Nanobody design against a Burkholderiales DUF6916 protein

The target was a DUF6916 domain-containing protein from a Burkholderiales bacterium, possibly a single domain of it.

Target sequence: MELDHIRAEDFEAHLGKGLELRAATTALELELVALHRLPAHGMRAQPPFSLTLRGGRDVVLGQGMVVLAHPALGPLEVFLVPIGPDARGMRYEITFN

Starting nanobody, numbered sequentially like the target: QVQLVESGGGLVQAGDSLTLSCAASGRTSSIYSMGWFRQHPGKEREFVASIRWSGGSTYYADSVKGRFTISRDDVKNMVYLQMNSLKPEDTAVYYCAAYVSPRDGDGILLPLYWGQGTQVTVSS

Structure prediction before any mutation:
Amino acid sequence: MELDHIRAEDFEAHLGKGLELRAATTALELELVALHRLPAHGMRAQPPFSLTLRGGRDVVLGQGMVVLAHPALGPLEVFLVPIGPDARGMRYEITFN
Amino acid sequence: QVQLVESGGGLVQAGDSLTLSCAASGRTSSIYSMGWFRQHPGKEREFVASIRWSGGSTYYADSVKGRFTISRDDVKNMVYLQMNSLKPEDTAVYYCAAYVSPRDGDGILLPLYWGQGTQVTVSS
Repeated sequence: MELDHIRAEDFEAHLGKGLELRAATTALELELVALHRLPAHGMRAQPPFSLTLRGGRDVVLGQGMVVLAHPALGPLEVFLVPIGPDARGMRYEITFN
Repeated sequence: QVQLVESGGGLVQAGDSLTLSCAASGRTSSIYSMGWFRQHPGKEREFVASIRWSGGSTYYADSVKGRFTISRDDVKNMVYLQMNSLKPEDTAVYYCAAYVSPRDGDGILLPLYWGQGTQVTVSS
């Protein structure tokens, strides 16, 4: 499946649940904590959106390409950005734009 | 690669203010974010506040929001925690912490560095 056909709705059932992300030989389970629909720009087959995920404080992925193991859609190669720690750990953003 | 030294802790009365300082040295140009954690007796370290080095976004634990302010001084490579309206529940060892970009930029893991901690004691 091409990334620009992935919908925000494909992630709604995973809010509050863990998703596995893989970078090189490291795999981490991150909680999907928010889903944000973004303004349409007409360049993408489905409306753009972003995900906010949360992981632990001590083992943190740096910025880069990772594989998100979507339970229904399979592996998705996405760009992960750590956006700063808060009270519950490190937060990350993935944008489908 | 980054060294962090805290200062400014001490004994104060409830309602008082304190400012904690954290001096960073070493690979300070690679700092991704800095912040403060605290450790109550017998407990694990808990998040207090952080500031992202790029853009200056700040984040706070709910228990300190509105009372504590994190700020930075880029010239001195300093991060400050202004603590107002202190409560006995704020008594803890406060640790400065920094997430630093990897030297090679491989992006696999983002190392976390800690200072040695500074004691804050708030008496009722």

All structures here were predicted, and every binding outcome was computed from them rather than measured.

The first step, Y99L in the binder's CDR3, made the modelled interaction much weaker. Y99 had hydrogen-bonded to the backbone of target R57 and lain against target V60, P85 and M90. The variant could not be placed reliably, perhaps because leucine has neither the hydroxyl nor the reach of tyrosine. The starting design remained the incumbent.

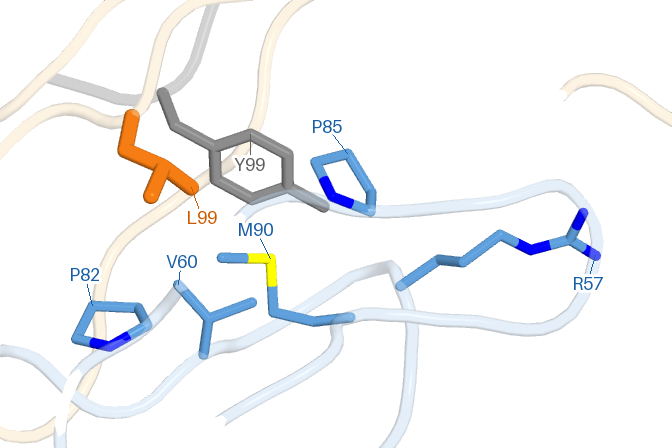
Y99L near target R57, V60, P82, P85 and M90, with the old side chain in gray, the new in orange and the target's residues in blue. Each close-up shows one of several predicted models, with close polar atoms joined by dashes; a bond that most other predictions lack is treated as absent in the text.

I108L/L112Y, both in CDR3, underperformed badly in silico. I108 had only grazed target V60, L61 and G62, while L112 had rested against target R57. No dependable complex emerged, so the effects of the reshaped and the enlarged side chain could not be separated.

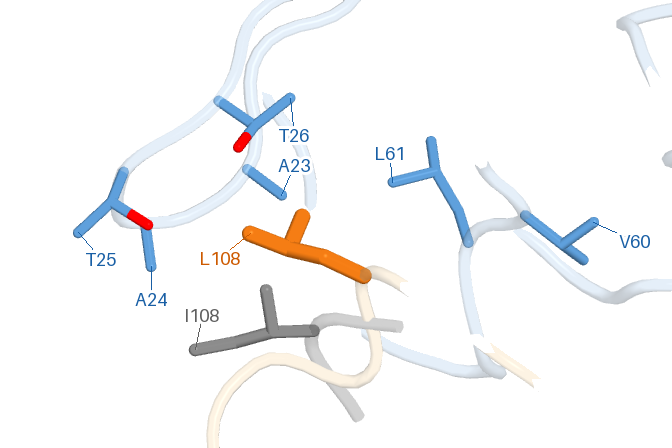
I108L with target A23 to T26, V60 and L61.

With I108A alone, predicted affinity rose. Where isoleucine had made only glancing contact, A108 formed a backbone-to-backbone hydrogen bond with target G62, although binder S50 lost its bond to the backbone of target P85. A small side chain may have let CDR3 settle more comfortably along this target loop. The variant became the incumbent.

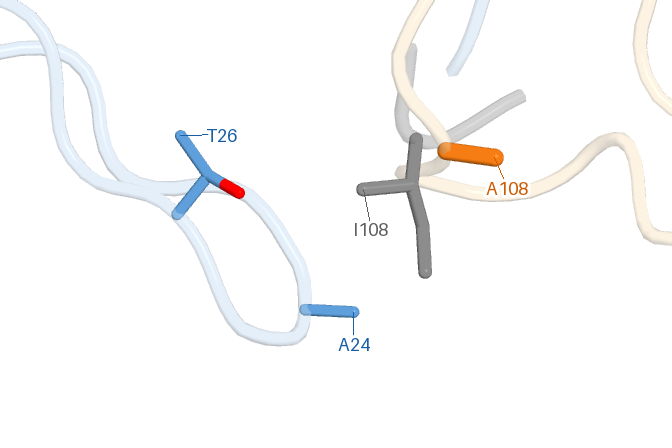
I108A with target A24 and T26.

L109Y/L110E in CDR3 was computed to be strongly unfavorable. L109 had touched target T26 and V59, and L110 had lain against target V60 and G62 while pairing backbones with V60. The variant had no trustworthy binding mode. A charge against this largely nonpolar stretch was a plausible cost, as was the bulk of the tyrosine.

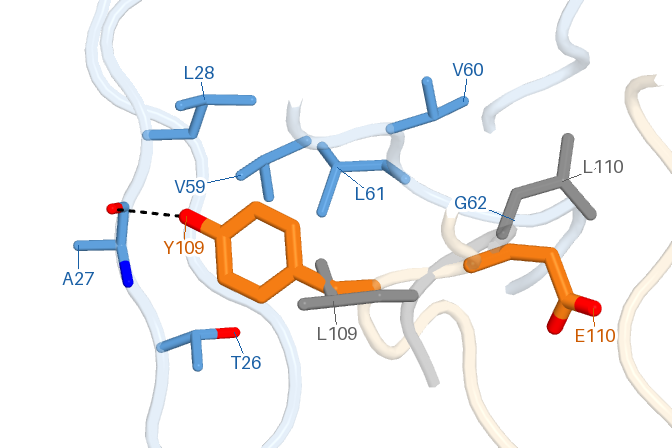
L109Y/L110E with target T26 to L28 and V59 to G62.

Predicted affinity fell sharply with G107L/L112E, also in CDR3. G107 had brushed target A23 and A24, and L112 had leaned on target R57. Glutamate might in principle pair with that arginine, but no convincing complex formed. Losing either glycine's flexibility or leucine's nonpolar surface could have been responsible.

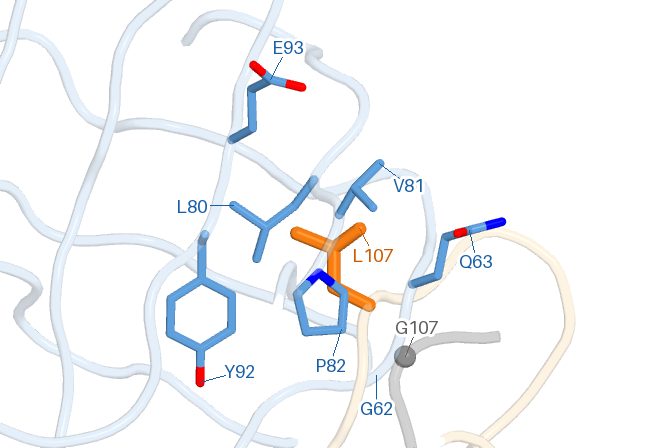
G107L laid onto the earlier design's pose, with target G62, Q63, L80 to P82, Y92 and E93.

The step to L109A/L110M was predicted to bind far worse, and its position on the target was uncertain. Both replacements were nonpolar, so hydrophobicity alone did not seem to be enough. Alanine would cover less of target T26 and V59, and flexible methionine might fit target V60 less snugly than leucine.

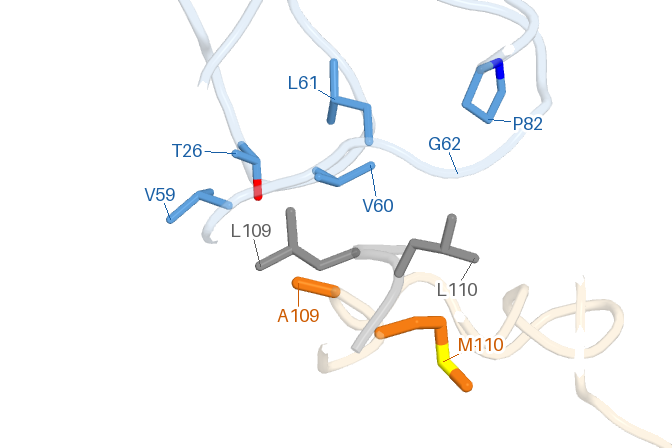
L109A/L110M laid onto the earlier design's pose, with target T26, V59 to G62 and P82.

For Y99L/G107F, the modelled interaction again became much weaker, with no reliable placement. The pair removed the tyrosine's hydrogen bond to target R57 and put a large ring where glycine had skimmed target A23 and A24. Since Y99L had been very costly alone, this said little about phenylalanine at binder position 107.

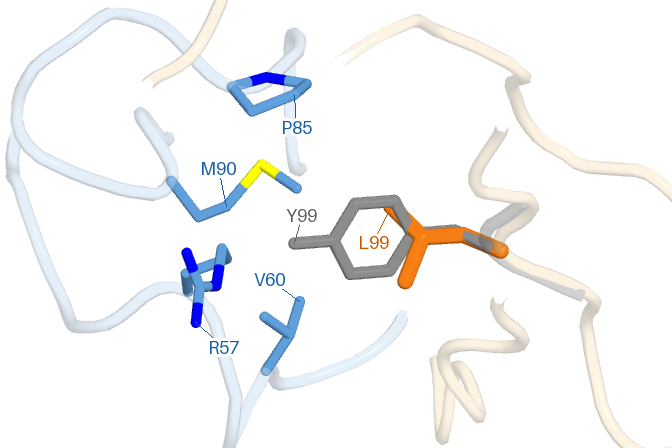
Y99L laid onto the earlier design's pose, with target R57, V60, P85 and M90.

G105D/L109R underperformed by a wide margin in silico. G105, in CDR3, had made only faint contact with target Q63, whereas L109 had sat firmly against target T26 and V59. The prediction did not settle on a complex. Arginine probably suited that nonpolar contact poorly, though the aspartate may also have disturbed the loop.

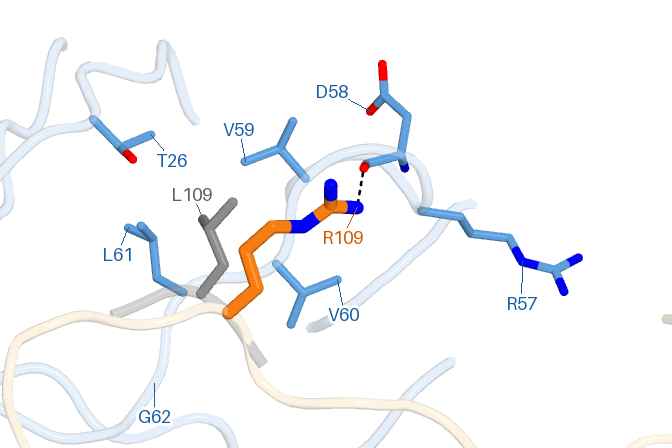
L109R with target T26 and R57 to G62.

R52N/L110A, in CDR2 and CDR3, was computed to be unfavorable. N52, like the arginine before it, met the target only lightly. A110 kept the backbone bond to target V60 but lost leucine's packing against V60 and G62, a likely cost. The nanobody also shifted: its Y32 and Y59 lost hydrogen bonds to the backbones of target P82 and I83, while its S50 and Y59 gained bonds to target P85 and R91. The I108A design stayed the incumbent.

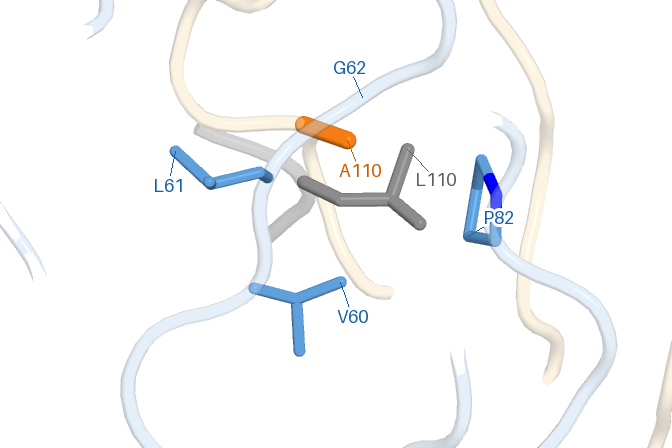
L110A with target V60 to G62 and P82.

S50N/D106E, in CDR2 and CDR3, outperformed the incumbent in silico and replaced it. N50 lay against target P85 as serine had, and E106 made no lasting contact where aspartate had grazed target A24. Elsewhere, binder F37 gained contact with target P85 and binder A108 with target A23, while binder Y59 left target I83 and reached D86. The gain may have come from this subtle reseating, since the replaced residues' own contacts did not explain it.

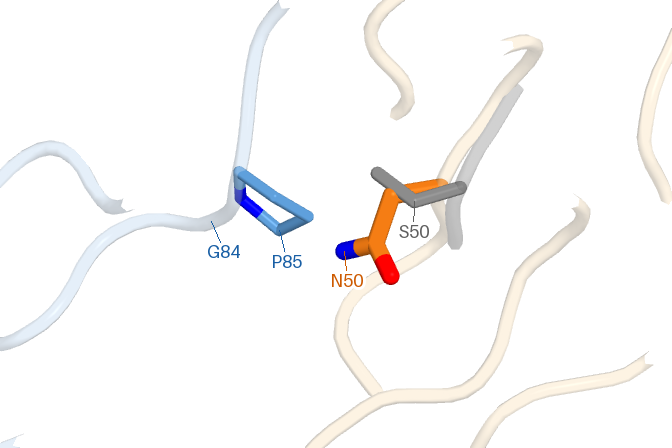
S50N with target G84 and P85.

Y99W lowered predicted affinity greatly and left the binding mode unresolved. Tryptophan kept an aromatic ring, but it is wider and lacks the hydroxyl that could reach the backbone of target R57. Together with Y99L, this suggested that the space among target V60, P85 and M90 suited tyrosine's particular shape and polar tip.

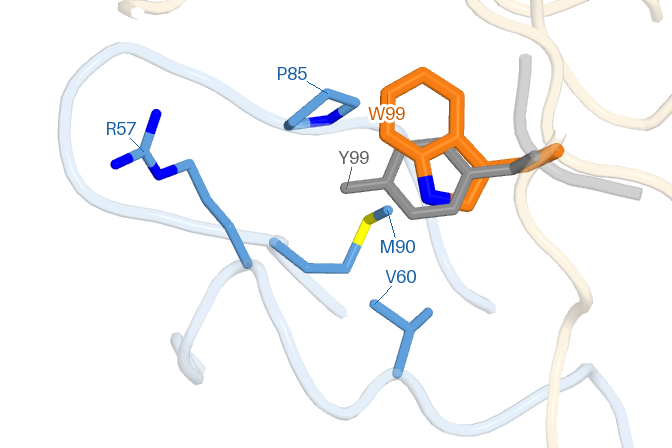
Y99W with target R57, V60, P85 and M90.

The CDR2 pair R52Y/Y59R was predicted to bind worse. Y52 kept the arginine's contact with target I83 and added a hydrogen bond to the backbone of target P82. R59, however, lost the tyrosine's contact with target D86 and brought a positive charge close to target R91. That repulsion plausibly outweighed any benefit of the new bond.

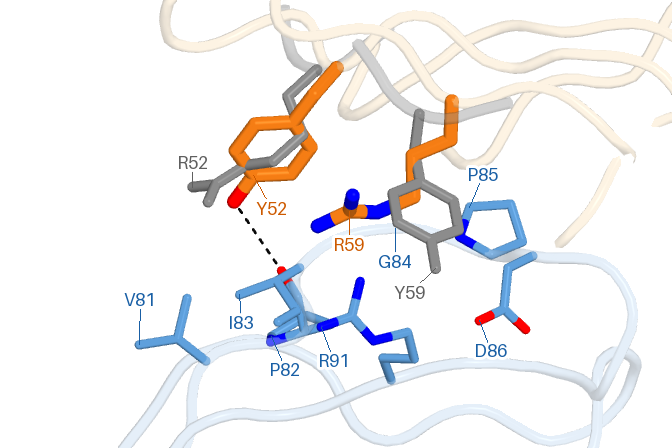
R52Y/Y59R with target V81 to D86 and R91.

The modelled interaction got stronger with S33L/N50S, which became the incumbent. In CDR1, S33 had had no steady partner, but L33 lay against target P85, and the restored S50 still touched that proline. Binder Y32 gained contact with target Q63, while binder Y99 lost its contact with P85. Leucine against the nonpolar proline ring was the likeliest source of the gain, although it was not tested alone.

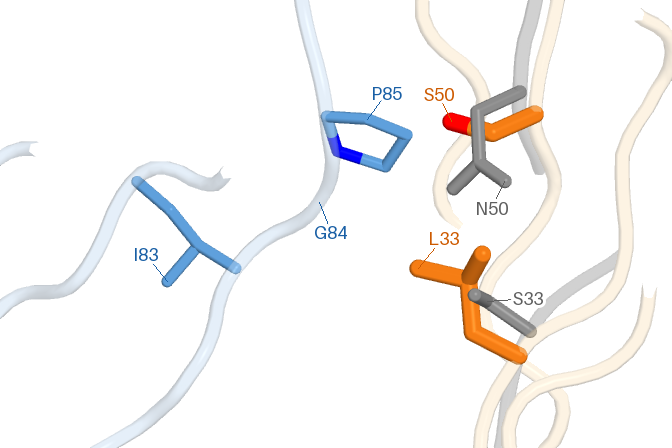
S33L/N50S with target I83, G84 and P85.

With L33S/A108I, which restored both starting residues, predicted affinity fell steeply. S33 only brushed target P85. I108 kept the contact with target A23 and the backbone bond to G62, and even added contact with L61, so that bond alone could not account for alanine's earlier advantage. Binder L109 lost target T26 and binder Y59 lost target D86, although binder F47 and Y99 gained contacts with target A87 and P85. Poorer coverage of P85 by residue 33 and crowding by isoleucine may both have contributed.

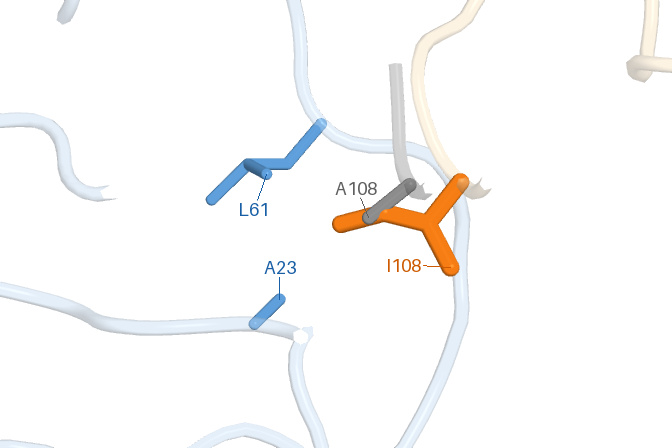
A108I with target A23 and L61.

L109I/L112E was computed to be highly unfavorable, and no credible complex was found. In the incumbent, L109 lay among target T26, V59 and L61, while L112 now only skimmed target R57 and D58. Isoleucine branches closer to the backbone and may have fitted less well, and glutamate may have been repelled by D58.

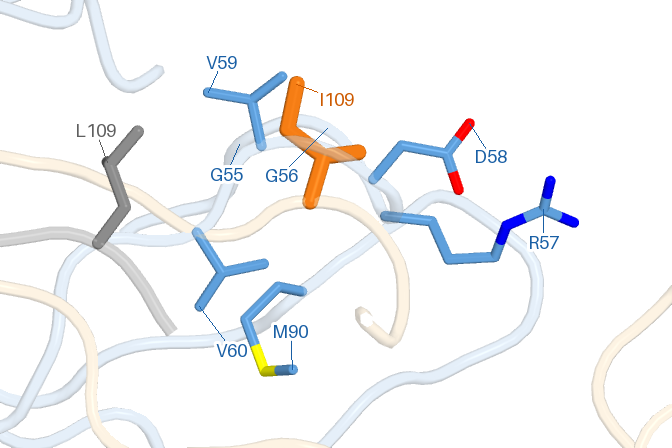
L109I laid onto the earlier design's pose, with target G55 to V60 and M90.

L109I/L110E was predicted to bind much worse, again without a dependable placement. Besides reshaping the contact with target T26, V59 and L61, it put a charge where L110 had covered target V60, G62 and P82. Burying a carboxylate there would probably be costly, but neither replacement was isolated.

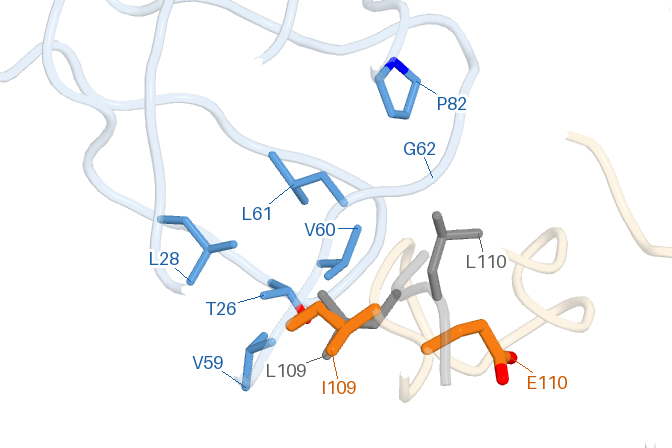
L109I/L110E with target T26, L28, V59 to G62 and P82.

The best design overall was the incumbent established by S33L/N50S, which differed from the start by S33L/D106E/I108A. It was predicted to bind far better than the starting nanobody, with a confidently modelled interface.

Final sequence: QVQLVESGGGLVQAGDSLTLSCAASGRTSSIYLMGWFRQHPGKEREFVASIRWSGGSTYYADSVKGRFTISRDDVKNMVYLQMNSLKPEDTAVYYCAAYVSPRDGEGALLPLYWGQGTQVTVSS

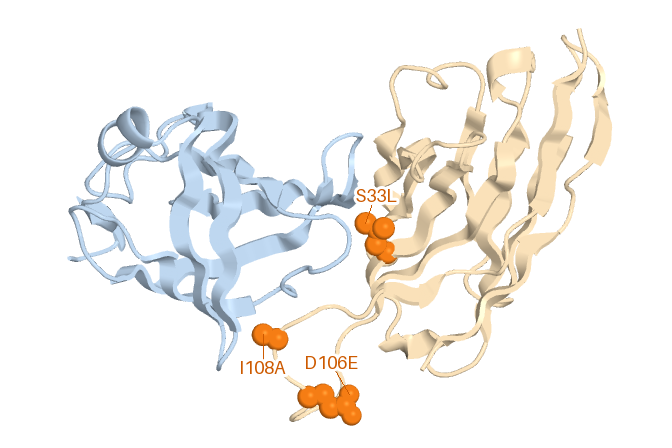
The final complex, with the target in pale blue, the binder in pale orange and the side chains that differ from the start as orange spheres.

The predictions favored a binder whose CDR3 ran closely along target V59 to G62, with backbone hydrogen bonds from binder positions 108 and 110. They favored a small alanine at 108, leucines at 109 and 110, and tyrosine at 99 to bond with the backbone of target R57 and cover V60 and M90. Target P85 was best served by a largely nonpolar surround of binder L33, F37 and F47, with S50 alongside. Binder Y32 met target Q63 and P82, and binder Y59 met target D86 and R91.

The predictions disfavored leucine or tryptophan at binder position 99. On the weaker evidence of paired replacements, they also disfavored positive charge at 59, bulk at 107 or 108, and any of the tested departures from leucine at 109, 110 or 112.